# Editing a minibinder against a Parabacteroides phage integrase SAM-like domain-containing protein

Our target is a phage integrase SAM-like domain-containing protein from Parabacteroides.

The target sequence, possibly just one domain of that protein: MTQNIFVYMDFQVARKREAGKDSTADLYRVVRNRLYRFWKGASLQWTDITTAMVDDFGGSLRAEGLAVNTVNSYLSSFRALCHTALREGLPGPACDPFAGLHLKREE

The starting minibinder sequence: SAEEKLSPAERALLRLVVYMQAEKLDQRMTEEELRRIIRELKKRLGMKLSDKIVDTLAMAAFERLEEMRRRAQ

Co-folded model of the target and the binder:
Amino acid sequence: MTQNIFVYMDFQVARKREAGKDSTADLYRVVRNRLYRFWKGASLQWTDITTAMVDDFGGSLRAEGLAVNTVNSYLSSFRALCHTALREGLPGPACDPFAGLHLKREE
Amino acid sequence: SAEEKLSPAERALLRLVVYMQAEKLDQRMTEEELRRIIRELKKRLGMKLSDKIVDTLAMAAFERLEEMRRRAQ
Repeated sequence: MTQNIFVYMDFQVARKREAGKDSTADLYRVVRNRLYRFWKGASLQWTDITTAMVDDFGGSLRAEGLAVNTVNSYLSSFRALCHTALREGLPGPACDPFAGLHLKREE
Repeated sequence: SAEEKLSPAERALLRLVVYMQAEKLDQRMTEEELRRIIRELKKRLGMKLSDKIVDTLAMAAFERLEEMRRRAQ
């Protein structure tokens, strides 16, 4: 019942779509659905979002066979959503869980 | 109903308000208290919401929270 993070993500998808930012909205929706599957449909609280959790989520995406650049795009989008929640004063992570995250680049 | 006049983003805001208040496991919220919460969210989110839309959101949120409370008992 209490899937507040996913309700917030759905809200942001709707906002981006209403603003005409369909590519961003689609990306947010894909990230939201992948995160929901990763968390196995259980309640995800803002306190669950840590650097370790973000790393594990990225690992699960790579295990699905996604390219490094695609995983980086998804994690950047998730970071943007978390930063927006912090800026807007909504319940969210106490600090930036992405501060130590280094996105790997393929050559 | 009044919710049919809400944009998709406004309907998503309604769901956000309902779930945020339901997670607090607290006292019954009045429509006026919900209106105050919605105005605060409007300010924080930078949304352009008319007074009529704010009233609609507060009424709809109140009705949804009352139904949730009734079903939980």

All the structures and binding effects here were computed, and none was tested by experiment.

## 1. E23Q

We began with the starting design as the reference, meaning the best design so far. E23Q swapped an acid for an amide in a binder loop, where the glutamate only grazed the target's Q3.

This edit was predicted to diminish binding, and the variant could not be placed reliably on the target. The negative charge may have mattered, but so faint a contact explains little.

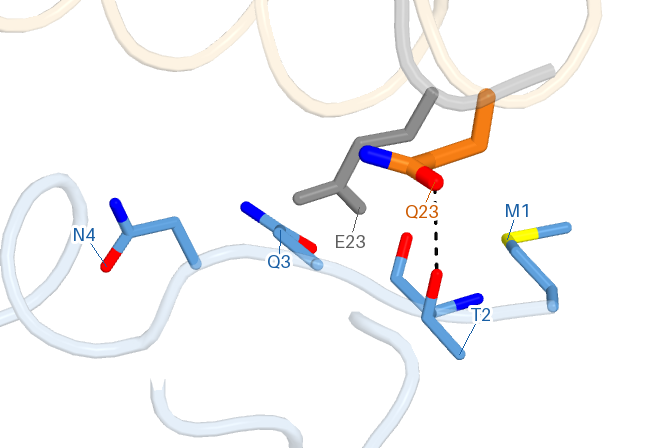
E23Q beside the target's M1, T2, Q3 and N4, with the old side chain in gray, the new one in orange and target residues in blue. The close-ups each come from a single predicted structure, whose polar contacts are dashed; a bond that most other predictions lack is treated as absent in the text.

## 2. M20P

M20P put a proline into the binder's first helix, replacing a methionine that lay against the target's L90.

The variant was predicted to destabilize the complex severely, and its binding position was uncertain. Proline lacks the backbone NH that a helix uses for hydrogen bonding, so it probably disturbed the helix as well as removing methionine's long nonpolar reach.

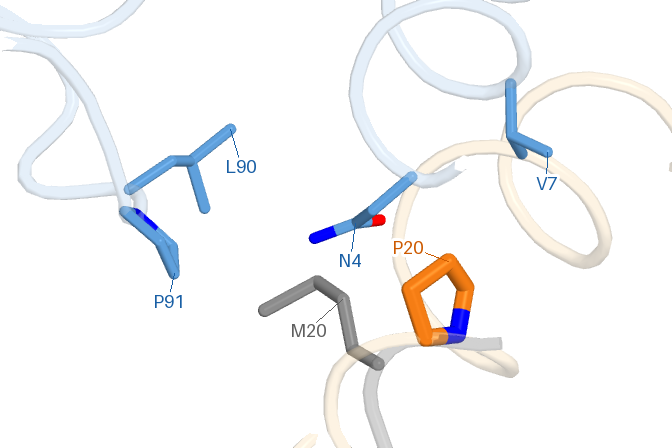
M20P laid onto the earlier design's pose, with the target's N4, V7, L90 and P91.

## 3. L13W

Further back along that helix, L13 rested on the target's F11. L13W replaced it with the largest aromatic side chain.

Affinity was expected to fall, and no dependable arrangement of the complex emerged. Two aromatic side chains can fit together well, but tryptophan's double ring may have been too bulky for the space beside F11.

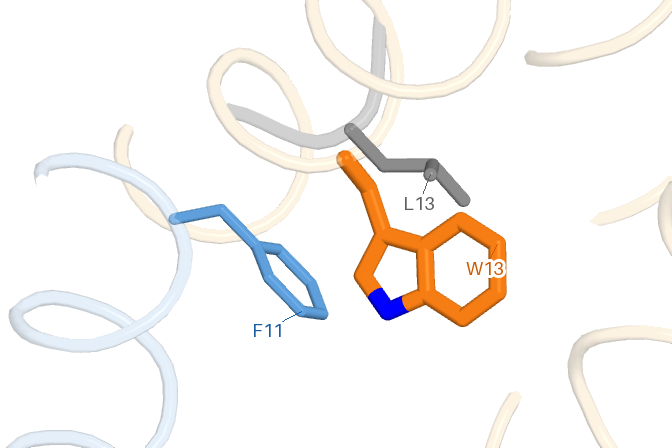
L13W shown with the target's F11.

## 4. L16P

L16P introduced proline one helical turn along from position 13. The leucine here was nestled against the target's V7, Y8 and F11.

The prediction was for sharply diminished binding, with no clear placement on the target. The edit removed a central hydrophobic side chain and probably distorted the helix that carried much of the interface.

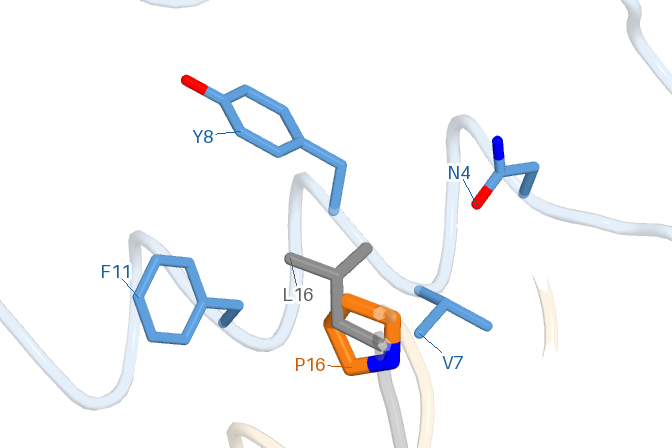
L16P laid onto the earlier design's pose, with the target's N4, V7, Y8 and F11.

## 5. L45F

Now we turn to the binder's second helix and L45F. The leucine touched the target's F11 and E88, while its backbone made a hydrogen bond to the target's R15.

This edit was predicted to stabilize the complex, and the variant became the reference. F45 kept the same partners and the hydrogen bond, although elsewhere the binder's A9 lost contact with the target's E18, and M20 with the target's L90. The broader, flatter side chain may have covered F11 more fully.

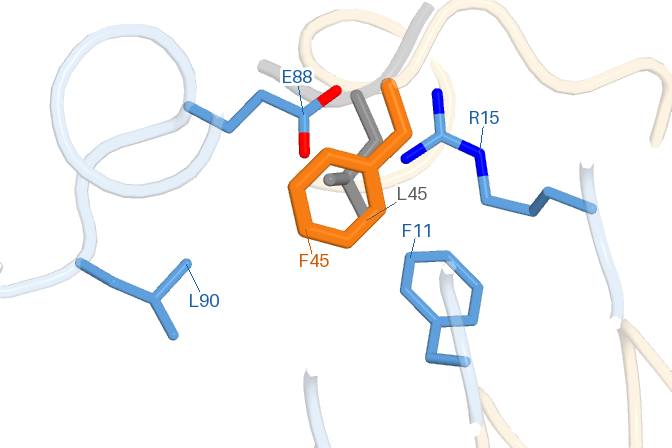
L45F with the target's F11, R15, E88 and L90.

## 6. E23V

E23V placed a small, branched hydrophobic residue in the binder's loop. In the new reference, E23 leaned on the target's M1.

Binding was predicted to diminish, so F45 remained the only change carried forward. V23 made no lasting contact with the target, though the binder's A9 regained its contact with the target's E18. Lost reach or lost charge might have been responsible.

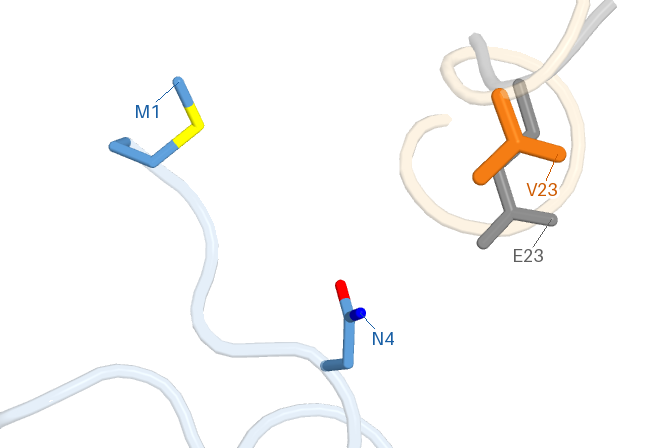
E23V near the target's M1 and N4.

## 7. F45E

F45E exchanged the binder's new ring for an acid. That ring lay against the target's F11 and E88, with the backbone hydrogen-bonded to the target's R15.

A large drop in affinity was expected, and the model gave no trustworthy binding position. You might imagine glutamate pairing with R15, but it would also bring a negative charge near E88 and deprive F11 of a hydrophobic partner. Those costs probably dominated.

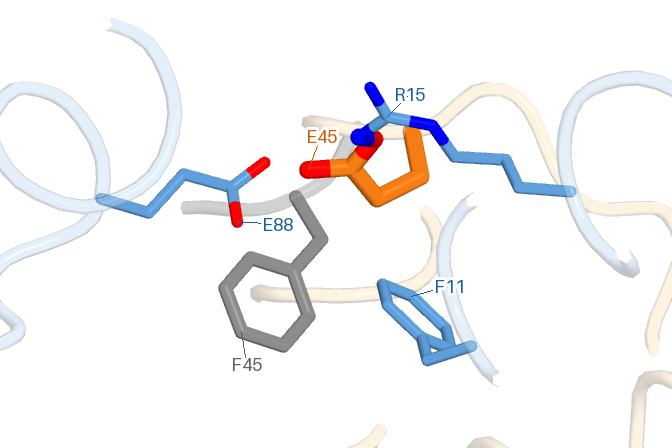
F45E among the target's F11, R15 and E88.

## 8. A9G

Near the beginning of the binder's first helix, A9 touched the target's A14 and R15. A9G removed its methyl group.

The edit was predicted to reduce affinity, and alanine stayed. G9 formed a backbone hydrogen bond to the target's E18, but the contacts with A14 and R15 were gone. The bond apparently did not compensate for the lost packing, and glycine's flexibility may also have loosened the helix.

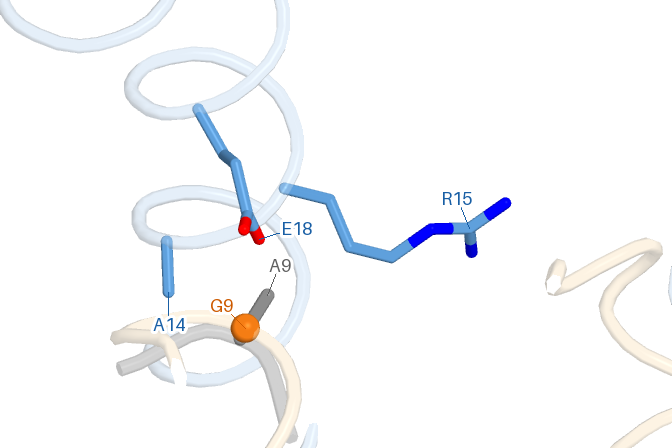
A9G with the target's A14, R15 and E18.

## 9. R44M

R44M replaced an arginine in the binder's second helix with a long, uncharged side chain. The arginine had rested against the target's E88.

This variant was predicted to destabilize the complex greatly, and where it would sit was unclear. A positive charge near E88 may have been valuable, although the modeled contact was packing rather than a defined salt bridge.

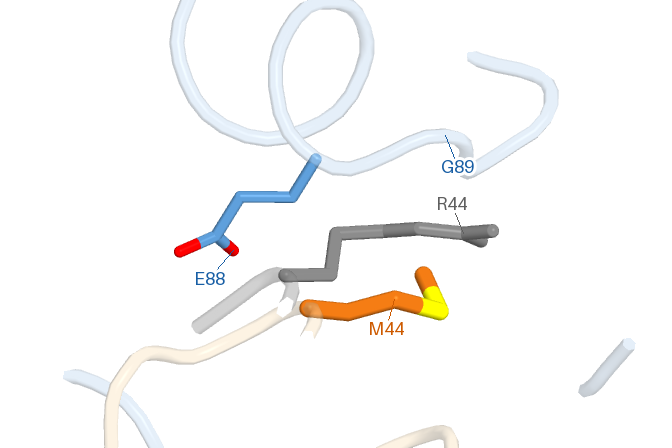
R44M beside the target's E88 and G89.

## 10. F45H

Next door, F45H substituted a smaller, more polar aromatic ring. Remember that the phenylalanine met the target's F11 and E88, and its backbone bonded to the target's R15.

Predicted binding was greatly diminished, with no convincing placement of the binder. So a ring alone did not seem sufficient. Histidine's nitrogens are costly to bury without hydrogen-bond partners, which suggested that this site needed a nonpolar surface.

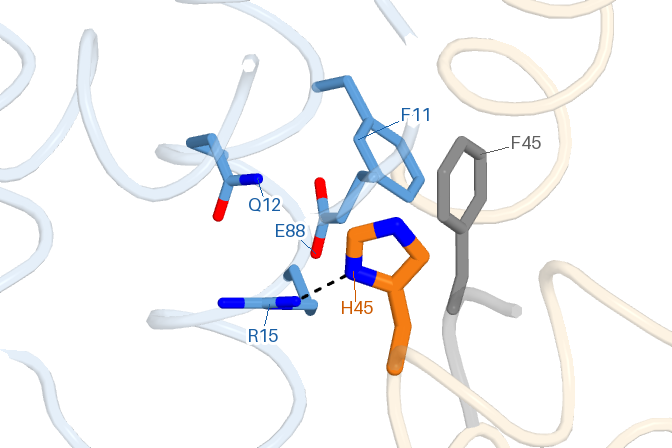
F45H with the target's F11, Q12, R15 and E88.

## 11. E23A

Back in the binder's loop, E23A trimmed the glutamate that touched the target's M1 down to a methyl group.

Affinity was expected to decrease. A23 had no persistent partner on the target, and the binder's A9 lost contact with the target's R15. Glutamine, valine and alanine had all removed the charge and all fallen short, hinting that the acid helped in these designs, though the contacts did not show how.

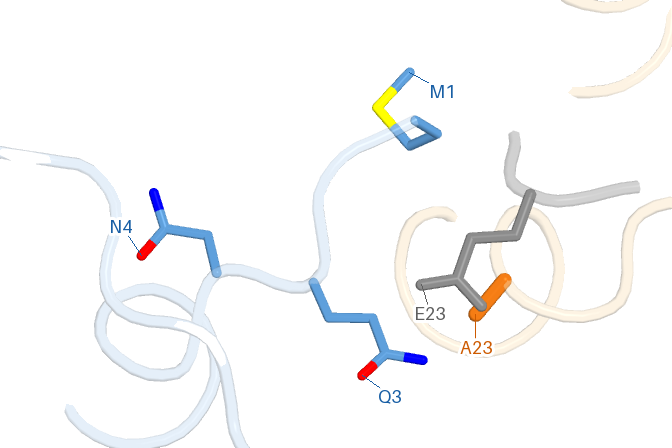
E23A near the target's M1, Q3 and N4.

## 12. S7N

S7N lengthened a polar side chain in the loop just before the binder's first helix. The serine formed a hydrogen bond with the target's E18.

The edit was predicted to leave binding essentially unchanged, and the reference kept its serine. N7 lay against E18 without the hydrogen bond. Either that bond contributed little, or the new contact roughly made up for it.

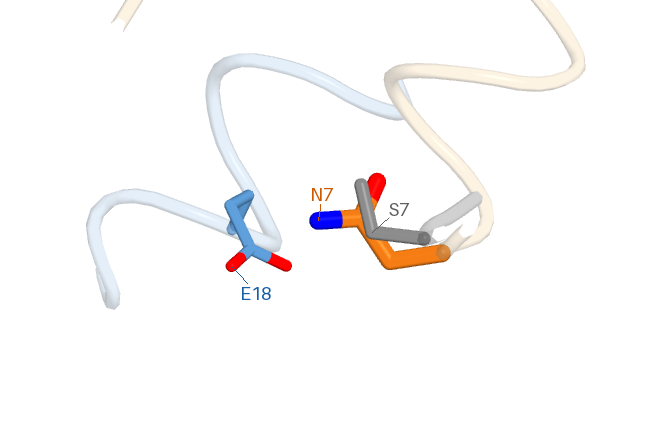
S7N beside the target's E18.

## 13. A9V

A9V added a branched side chain to the binder's first helix, where alanine was in contact with the target's A14 and R15.

This edit was predicted to boost binding substantially, giving us a new reference with both V9 and F45. Valine kept A14 and R15 and also reached the target's F11 and E18, while the binder's S7 lost its hydrogen bond to E18. Notice the progression from glycine through alanine to valine: each increase in nonpolar bulk probably filled this space better.

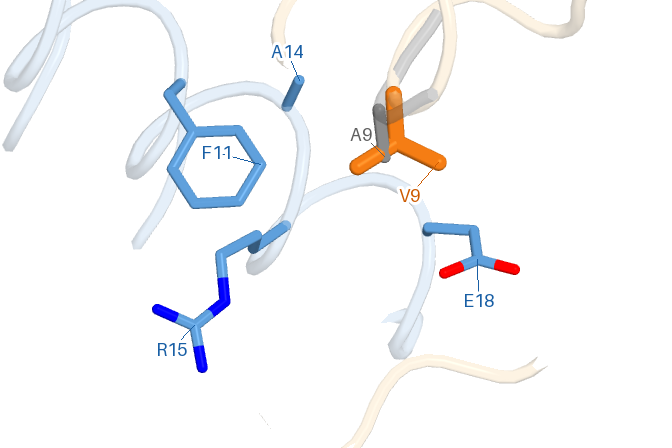
A9V among the target's F11, A14, R15 and E18.

## 14. L13F

One turn along the same helix, L13F put a single aromatic ring in place of the leucine that touched the target's F11.

The variant was expected to enhance affinity and took over as the reference. F13 had the same partner, so the gain may have come from a better fit between the two rings. Tryptophan's earlier result suggested a limit on size, although it was tried before V9 and F45 were present.

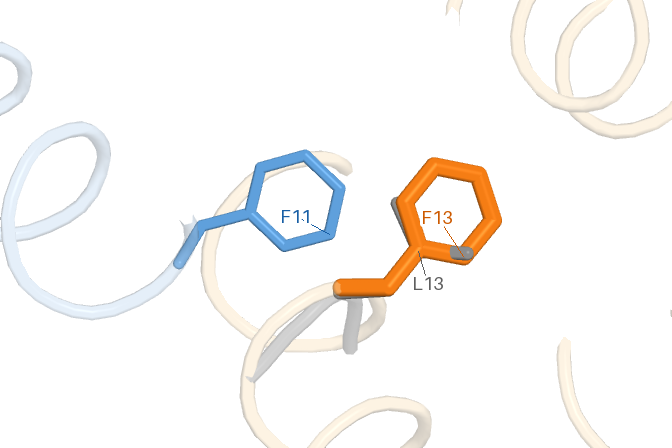
L13F shown with the target's F11.

## 15. R44Y

R44Y brought an uncharged aromatic side chain to the binder's second helix, replacing the arginine that sat against the target's E88.

Here the complex was predicted to be strongly destabilized, and arginine stayed. Y44 touched the target's M1 instead of E88. Methionine and tyrosine differ in shape but both lack a positive charge, which supported the inference that E88 favored a basic neighbor.

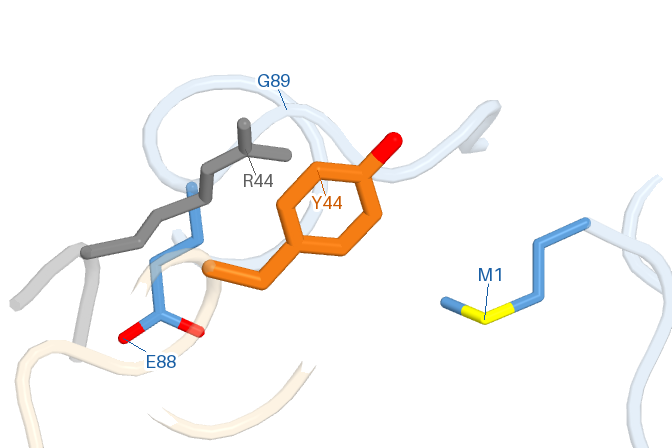
R44Y with the target's M1, E88 and G89.

## 16. R15D/L16F/Y19D/E23P

This variant combined R15D/L16F/Y19D in the binder's first helix with E23P in the following loop. The binder's own R15 only brushed the target's V7 and D10. L16 lay against the target's V7, Y8 and F11, Y19 touched the target's M1 and V7, and E23 was now hydrogen-bonded to the target's N4.

Together, the edits were predicted to stabilize the complex, and all were carried into the reference. F16 contacted the target's Y8, F11 and L90. D19 nestled against the target's N4 and V7 and hydrogen-bonded to the backbone of N4. D15 just grazed the target's V7, as P23 did its T2. Meanwhile, the binder's F45 gained packing against the target's R15 and lost a contact it had acquired with L90.

Fuller hydrophobic coverage and the new hydrogen bond may have helped, and the added aspartates might have made the charge at position 23 dispensable. Proline also tends to fit a loop more easily than a helix. But these edits were never tried separately, so we cannot credit any one of them.

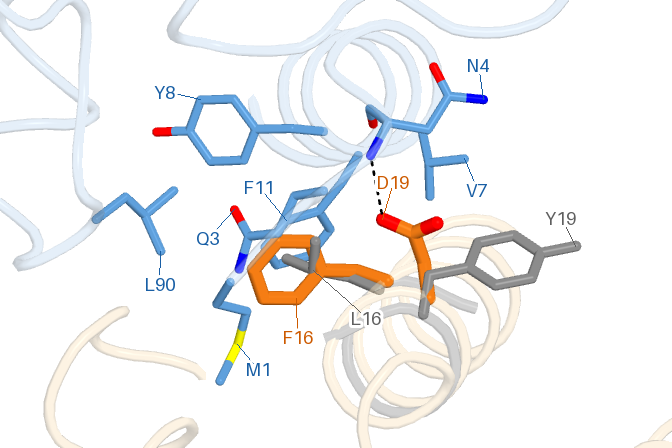
L16F/Y19D with the target's M1, Q3, N4, V7, Y8, F11 and L90.

## 17. F45D

F45D placed a short acidic side chain in the binder's second helix. By now, the phenylalanine lay against the target's F11, R15 and E88, still with its backbone hydrogen bond to R15.

Affinity was expected to fall steeply, and the variant had no well-defined place on the target. As with glutamate, the likely causes were lost hydrophobic contact with F11 and repulsion from E88.

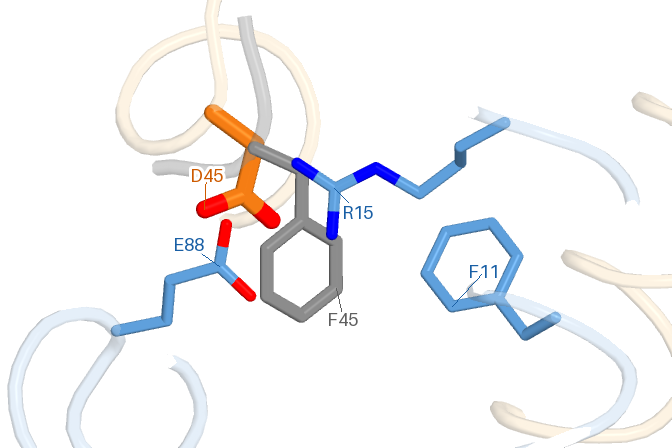
F45D laid onto the earlier design's pose, with the target's F11, R15 and E88.

## What the predictions favor

The best design overall was variant 16, which differed from the start by A9V/L13F/R15D/L16F/Y19D/E23P/L45F. It was predicted to bind far better than the starting design, and its interface was modeled with confidence.

Its sequence was: SAEEKLSPVERAFLDFVVDMQAPKLDQRMTEEELRRIIRELKKRFGMKLSDKIVDTLAMAAFERLEEMRRRAQ

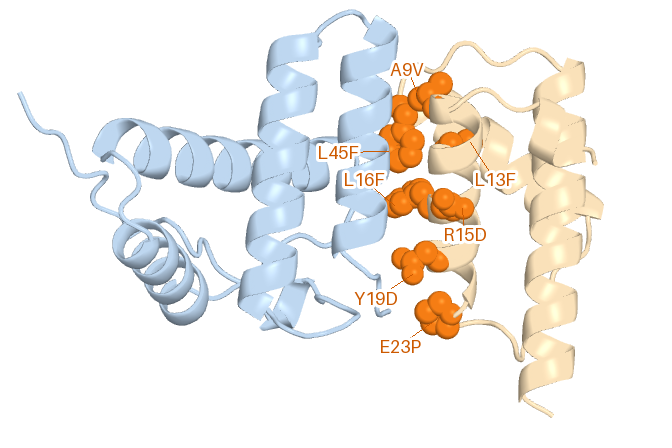
The whole final complex, with the target in pale blue, the binder in pale orange and the side chains that differ from the start as orange spheres.

So what did this target want? Above all, the predictions favored a hydrophobic cluster around its F11, supplied by the binder's A12, F13, F16, F45 and M47. Phenylalanine improved on leucine at positions 13 and 45 in single edits, while F16, which also reached the target's Y8 and L90, was supported only as part of a combination.

Around that cluster, the predictions favored valine at binder position 9, against the target's A14, R15 and E18, and arginine at position 44, beside the target's E88. The backbone at position 45 held its hydrogen bond to the target's R15 through every improvement. At the other end, the binder's D19 offered a hydrogen bond to the backbone of the target's N4, though its individual value remained unknown.

The predictions argued against proline at helical positions 16 and 20, glycine at 9, tryptophan at 13, and replacing the glutamate at 23 on its own. They also strongly disfavored uncharged replacements at 44 and acids or histidine at 45. The favored binder kept its helices intact, surrounded the target's F11 with well-fitting nonpolar side chains, and placed a positive charge beside the target's E88.